Side-chain substitutions in a nanobody against a PIN family toxin

An aspartate sat in a target loop between a leucine and an arginine, offering a negative charge beside a stretch of hydrophobic helix. That was our site, on the PIN family toxin component of a toxin-antitoxin system from Cyclobacteriaceae.

The target sequence: MKNRAFIDTNIFLDLILDRGDFGSRVQKFLESSANRQVKLFTSVSCIQTIIYVLQKSNISPKVIRETIAKINLLVHLTQTNSEDIERAIQSEFKDLEDAILYQTAISNQCAYFITRNIKDFPKNFDKISVLLPEKF

The starting nanobody: QLQLVESGGGLVQAGGSLRLSCTASGRTYNMGWFRQGPGKEREFVARINSFALITYYADSVKGRFTISRDNAKNTLYLQMNSLKSEDTAVYYCAAERYDDSSFRYVVKSWGKGTRVTVSS

The predicted pose of the binder on its target:
């Protein structure tokens, strides 16, 4: 079974910043994904957003570099092509950034999309499962 | 209510080492060490998240101090090496939460502190 999971920006931030109770849920998801040999994916745009939030949190440039290096070891970085953008623009998503990430995950053959905001995602007949980390 | 108990403070000669411990009575997330030297305000020393992936250090202690934790024991550590007289302070363990709206860590609980004296 080929298992590929796309990871939303906020999932990484929950872990890195220990936001609320979400950090431990992400830790369990990562342990489960390793045990099940799931390949983890995210986009360059997610990495850029992580950097922005860490900078706003007054985290030093050195620590930010170390953090990004660790994330880069955990995940495969995806590319977003013009077809992904076109599908996102034509979608029923309210948030275009989420639409772009969703289409990117589909075009990279992800079976799962891991996010906290599952209600904001369409429930179409797609081959990708949108899940909370604790439901994986 | 969360309780934090520090231990490991004491008198040590300059250049020496000391290891502080802090045991928490319950679930914690971000944990940190702060210190207050004579006549000074309490200052940040180091912080670690509950996954133990990310550590942050004040510039004055980088390369000399190492923060770590053992989540199975609910215990936070601070290994202090190459101690200087300027490191003399009461060291406080802190349980923190990250606040999304301010992009800041907020201390939710403090320990009572443990005294470290570095003599020449």
């Amino acid at each position: 079974m080929k298992n590929r999971a796309f990871i939303d920006t906020n999932i990484f931030l929950d872990l890195i910043l220990d936001r609320g109770d979400f950090g431990s849920r992400v830790q369990k998801f990562l342990e489960s994904s390793a045990n099940r040999q799931v390949k983890l994916f995210t986009s360059v745009s997610c990495i850029q957003t992580i950097i922005y939030v860490l900078q706003k949190s007054n985290i030093s440039p050195k620590v930010i570099r170390e953090t990004i290096a660790k994330i880069n070891l955990l995940v495969h970085l995806t590319q977003t092509n013009s077809e992904d953008i076109e599908r996102a623009i034509q979608s029923e998503f309210k948030d275009l950034e989420d639409a772009i990430l969703y289409q990117t995950a589909i075009s990279n053959q992800c079976a799962y999309f891991i996010t906290r905001n599952i209600k904001d995602f369409p429930k179409n007949f797609d081959k990708i499962s949108v899940l909370l980390p604790e439901k994986f | 209510q969360l309780q934090l108990v520090e231990s490991g403070g004491g008198l040590v000669q300059a250049g020496g080492s000391l290891r502080l411990s802090c045991t928490a009575s319950g679930r914690t997330y971000n944990m940190g060490w702060f210190r207050q030297g004579p006549g000074k305000e309490r200052e940040f020393v180091a912080r670690i998240n509950s996954f133990a992936l990310i550590t942050y250090y004040a510039d004055s202690v980088k390369g000399r101090f190492t923060i770590s934790r053992d989540n199975a024991k609910n215990t936070l550590y601070l290994q202090m090496n190459s101690l200087k007289s300027e490191d003399t302070a009461v060291y406080y363990c802190a349980a923190e939460r990250y606040d999304d709206s301010s992009f800041r860590y907020v201390v939710k609980s403090w320990g009572k502190g443990t005294r470290v004296t570095v003599s020449s």

Every structure and binding outcome here came from computational prediction, and none was measured. Residues are numbered sequentially along each chain, without an antibody scheme. Each variant was built on and compared with the best design so far, which I'll call the template.

We began with N30H, at a binder asparagine that hydrogen-bonded to the backbone of target Leu17. Given this substitution, the variant was expected to fall short of the template in binding. It had no reliable bound arrangement, so we can only suspect that a ring fitted poorly so near the target backbone.

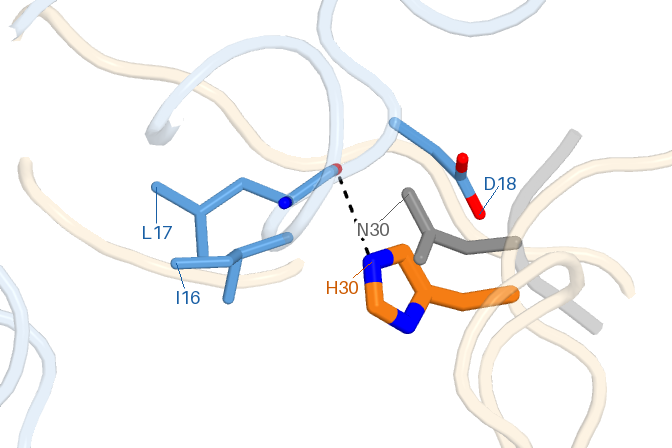
N30H is shown with the old side chain in gray, the new one in orange, and target Ile16, Leu17 and Asp18 in blue. These views use one predicted model apiece and draw its polar contacts as dashes; the text counts only contacts that most of the models share.

Next, N30F came with F103G, which removed a binder ring resting on target Val53 and Lys56. For this pair, the prediction was looser binding. The placement was uncertain, and either added bulk at 30 or lost packing at 103 could have been responsible.

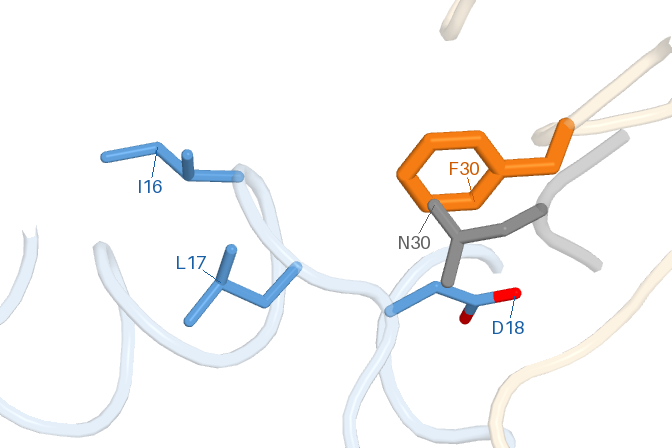
N30F is shown beside target Ile16, Leu17 and Asp18.

Let's talk about Y29T. Binder Tyr29 lay against target Gly20 and Asp21, hydrogen-bonding to the latter. Predicted binding was about the same, so the template stayed. Thr29 leaned on target Asp18 instead, while binder Leu53 and Ile54 picked up target Lys70 and Val63, respectively, perhaps an even trade.

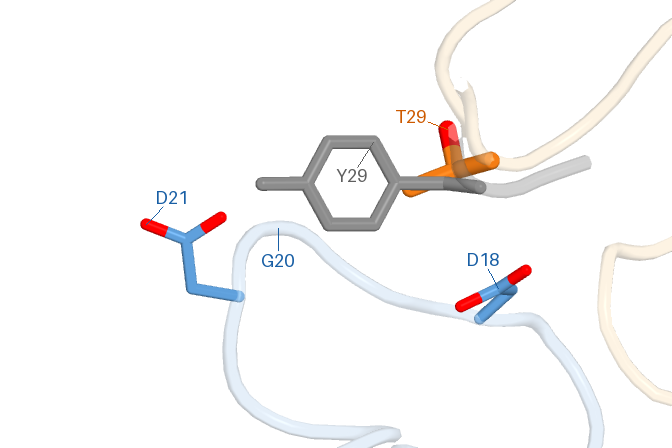
Y29T is shown with target Asp18, Gly20 and Asp21.

What if the binder took on Y98R? Its Tyr98 contacted target Leu17, Arg19 and Ser57, with a hydrogen bond to the serine. The computed result was a loss of binding, with no dependable pose. An arginine may have been unwelcome beside the positive charge of Arg19.

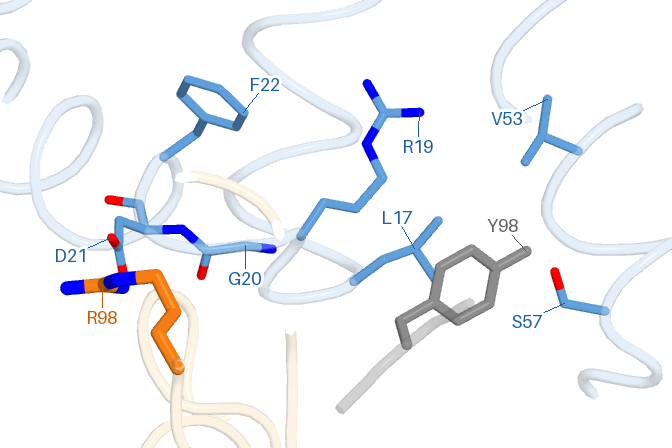
Y98R is laid onto the earlier pose, among target residues including Leu17, Arg19, Val53 and Ser57.

S50V replaced a binder serine that hydrogen-bonded to target Asp18 through both backbone and side chain. With valine, the variant was expected to bind less well than the template. Its contacts could not be trusted, but valine has no hydroxyl to offer a carboxylate, which probably mattered.

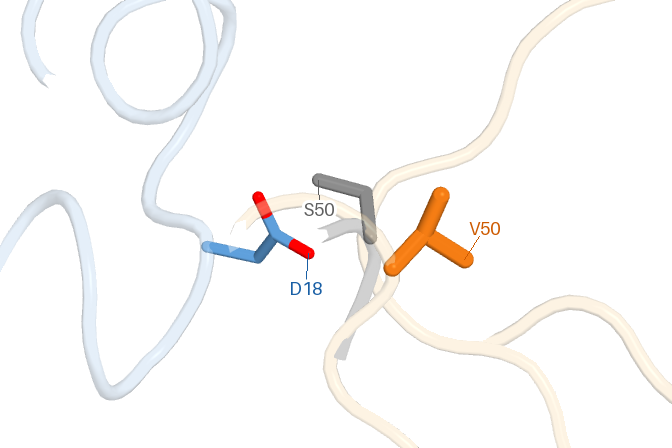
S50V is laid onto the earlier pose beside target Asp18.

Then I54M was paired with Y98F. Binder Ile54 touched target Ile16, and binder Tyr98 had its hydrogen bond to target Ser57. Here the modelled binding was looser. No convincing complex emerged, and the effects of the two substitutions could not be separated in this variant.

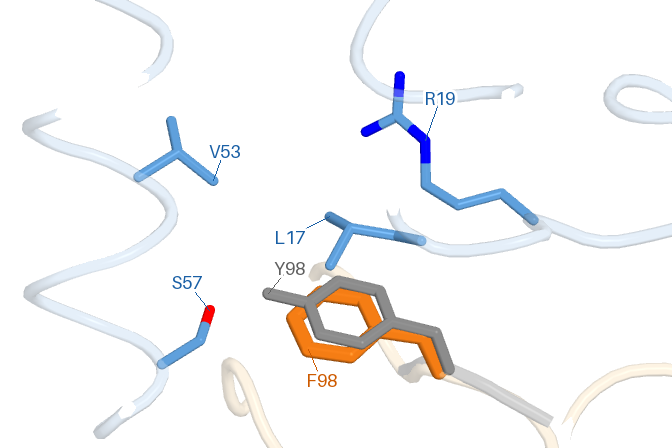
Y98F is shown with target Leu17, Arg19, Val53 and Ser57.

Let's turn to N49T with D100E. Binder Asn49 hydrogen-bonded to the backbone of target Leu15 and Ile16 and touched Asp18, while binder Asp100 formed a salt bridge with target Arg19. The pair helped predicted binding and entered the template. Thr49 only grazed Ile16, but Glu100 lay along Arg19 and bridged to both it and target Arg116. Among other shifts, binder Arg27 paired with target Asp21 as binder Tyr29 lost its hydrogen bond there. Glutamate's longer reach is a plausible explanation, though neither substitution was tried alone.

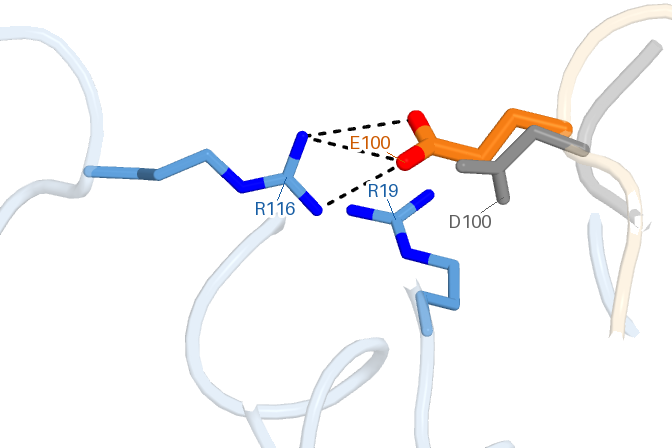
D100E is shown with target Arg19 and Arg116.

Suppose the binder now took Y98F by itself, at the tyrosine still touching target Leu17, Arg19 and Ser57. The result was a large predicted loss of binding, with no trustworthy placement. Since only a hydroxyl had been removed, its hydrogen bond to Ser57 was probably important, which would also fit the arginine result.

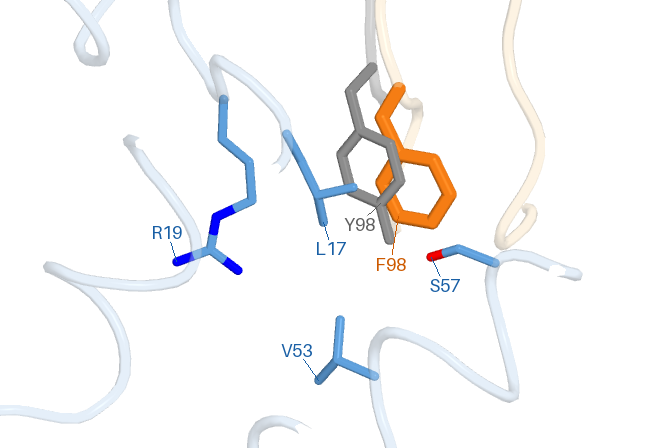
Y98F is laid onto the earlier pose with target Leu17, Arg19, Val53 and Ser57.

Y56F changed a binder tyrosine that by then only brushed target Asn58 and Ser60. Given phenylalanine, the variant was expected to surpass the template in binding, and it became the new template. Phe56 settled against target Ile59, suggesting that a less polar ring suited this hydrophobic neighbour.

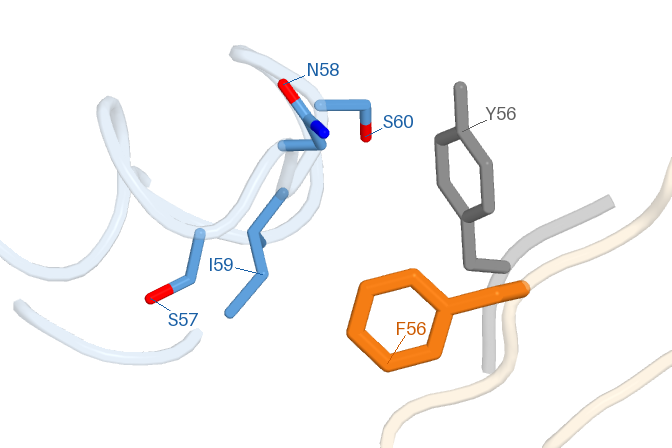
Y56F is shown beside target Ser57, Asn58, Ile59 and Ser60.

As for I54W, binder Ile54 now rested on target Ile59 and Val63. The variant was predicted to bind far more loosely. Trp54 reached target Leu15, Ile16, Thr67 and Lys70, even hydrogen-bonding to Thr67, but binder Phe51 lost its packing against target Leu15 and Asp18. The large ring may have won its contacts at its neighbour's expense.

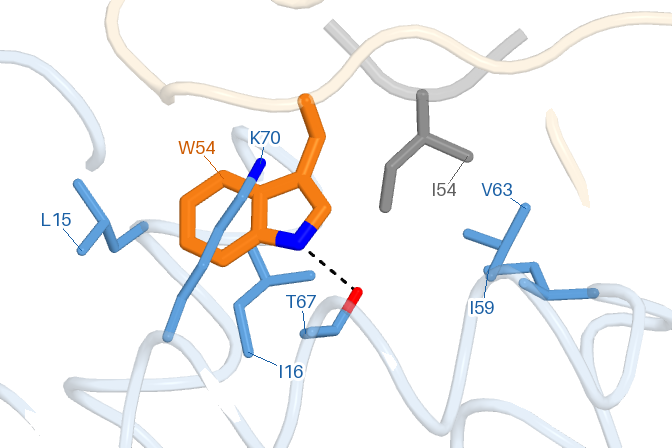
I54W is shown with target Leu15, Ile16, Ile59, Val63, Thr67 and Lys70.

Let's consider N30T, back at the binder asparagine bonded to the backbone of target Leu17. It improved computed binding and was carried forward. Thr30 hydrogen-bonded to target Asp18 through both backbone and side chain, and binder Ser50 regained a backbone bond to that aspartate. A small hydroxyl-bearing residue apparently fitted where histidine and phenylalanine may have been too bulky.

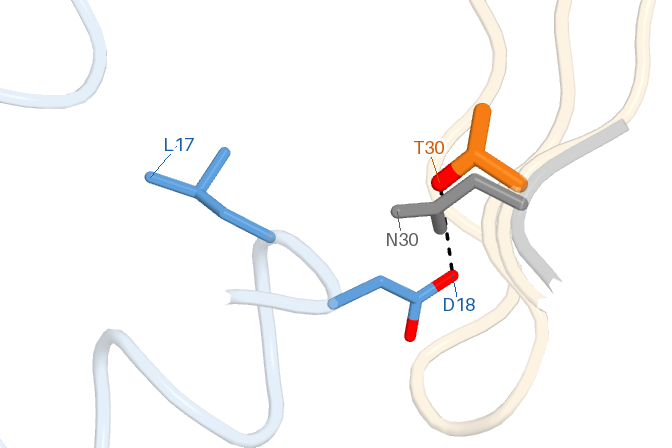
N30T is shown with target Leu17 and Asp18.

What if S50D and Y105F came together? Binder Ser50 held target Asp18, and binder Tyr105 hydrogen-bonded to the backbone of target Leu17. The predicted result was weaker binding. Asp50 kept only the backbone bond, and Phe105 scarcely reached Leu17. Either missing hydroxyl could have contributed, as could repulsion between the aspartates.

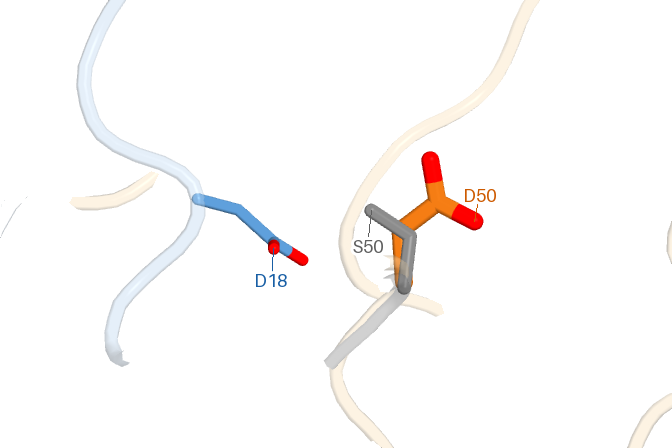
S50D is shown beside target Asp18.

F51S and F103W changed two binder rings: Phe51 lay across target Leu15, Gly23, Ser24 and Gln27, and Phe103 against target Val53 and Lys56. Given both, expected binding fell far short of the template's. Ser51 made only glancing contact, while Trp103 kept the old partners and added target Tyr52. Binder Glu100 also lost its bridge to target Arg116. Uncovering the patch beneath Phe51 seemed a likely cost, but the tryptophan could not be cleared.

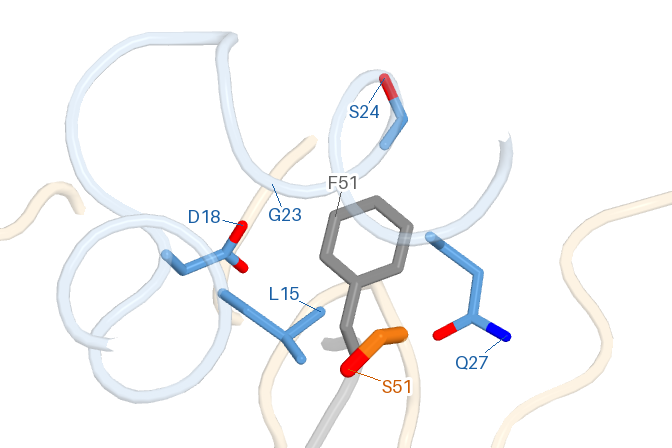
F51S is shown with target Leu15, Asp18, Gly23, Ser24 and Gln27.

Now to T49S with I54L. In this template, binder Thr49 bonded to the backbone of target Ile16 and touched Leu17 and Asp18, while binder Ile54 nestled among target Ile16, Ile59 and Val63. Modelled binding was looser. Ser49 hardly met the target, and Leu54 retained only Val63. Both substitutions removed a branch near the backbone, which may have supplied the close fit.

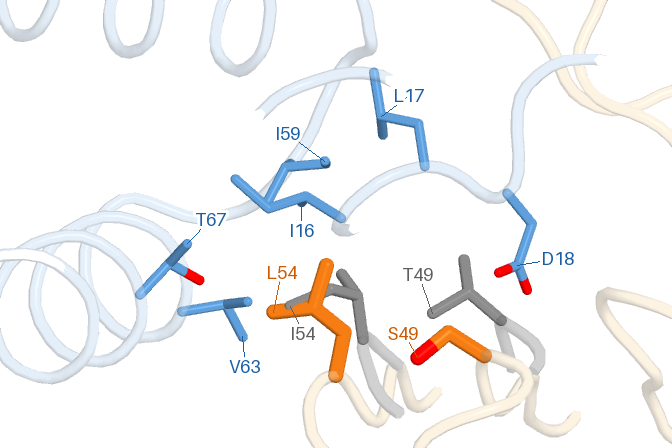
I54L and T49S are shown with target Ile16, Leu17, Asp18, Ile59, Val63 and Thr67.

Let's look at R97Y. Binder Arg97 hydrogen-bonded to the backbone of target Gly20 and formed a salt bridge with Asp21. The substitution badly hurt predicted binding. Tyr97 found no lasting partner, and binder Phe51 and Ala52 lost some packing. A neutral ring presumably could not replace a positive charge facing this aspartate.

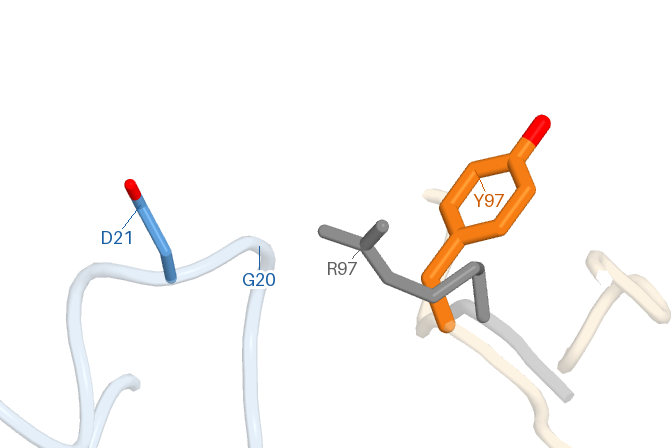
R97Y is shown with target Gly20 and Asp21.

Suppose the binder took F56Y and Y105I. Its Phe56 rested on target Asn58 and Ile59, and its Tyr105 bonded to the backbone of target Leu17. The computed result was a large loss of binding. Tyr56 shifted to target Val63, and Ile105 made no consistent contact. Tyrosine had already ranked below phenylalanine at 56, but the lost backbone bond may have added to the cost.

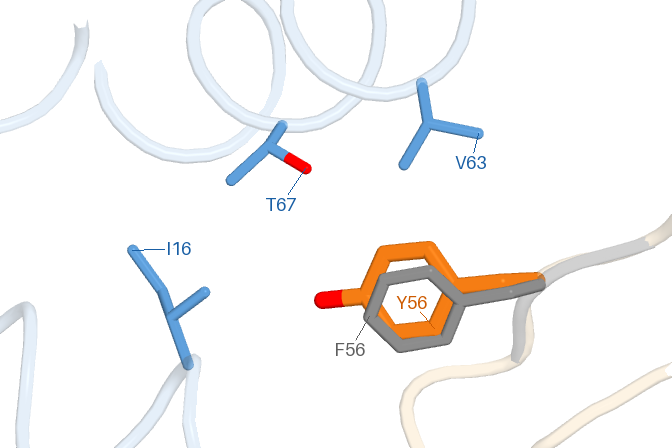
F56Y is shown with the old binder laid onto the new pose, beside target Ile16, Val63 and Thr67.

The best design overall carried N30T, N49T, Y56F and D100E. It ranked far above the start in predicted binding, and its interface was modelled with confidence.

Its sequence: QLQLVESGGGLVQAGGSLRLSCTASGRTYTMGWFRQGPGKEREFVARITSFALITFYADSVKGRFTISRDNAKNTLYLQMNSLKSEDTAVYYCAAERYDESSFRYVVKSWGKGTRVTVSS

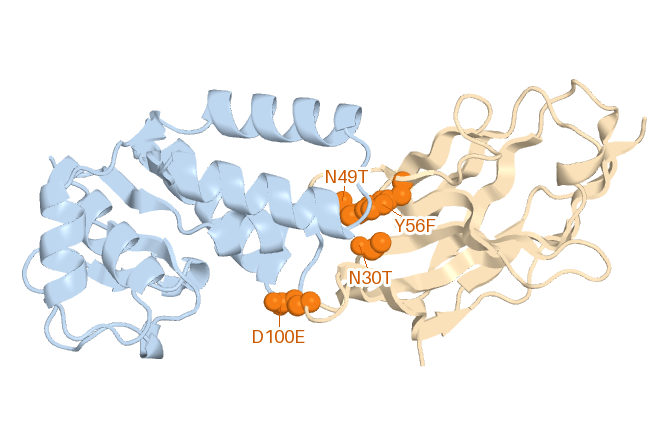
The whole final complex is shown with the target in pale blue, the binder in pale orange, and side chains that differ from the start as orange spheres.

So what did this target want? Around its Asp18, the predictions favored small hydrogen-bond donors, the binder's Thr30 and Ser50. They favored opposite charges nearby, with binder Arg97 facing target Asp21 and binder Glu100 facing target Arg19 and Arg116, although Glu100 was only judged together with Thr49. They favored tyrosine where its hydroxyl had a partner: binder Tyr98 with target Ser57 and, less certainly, binder Tyr105 with the backbone of target Leu17.

For packing, the predictions favored binder Phe56 against target Ile59, compact Ile54 beside it and, on evidence from paired substitutions, Thr49, Phe51 and Phe103. Binder position 29 tolerated threonine. The choices to avoid, as modelled, were rings at 30, tryptophan at 54, giving up the hydroxyl at 50 or 98, and trading the charge at 97 for an aromatic ring.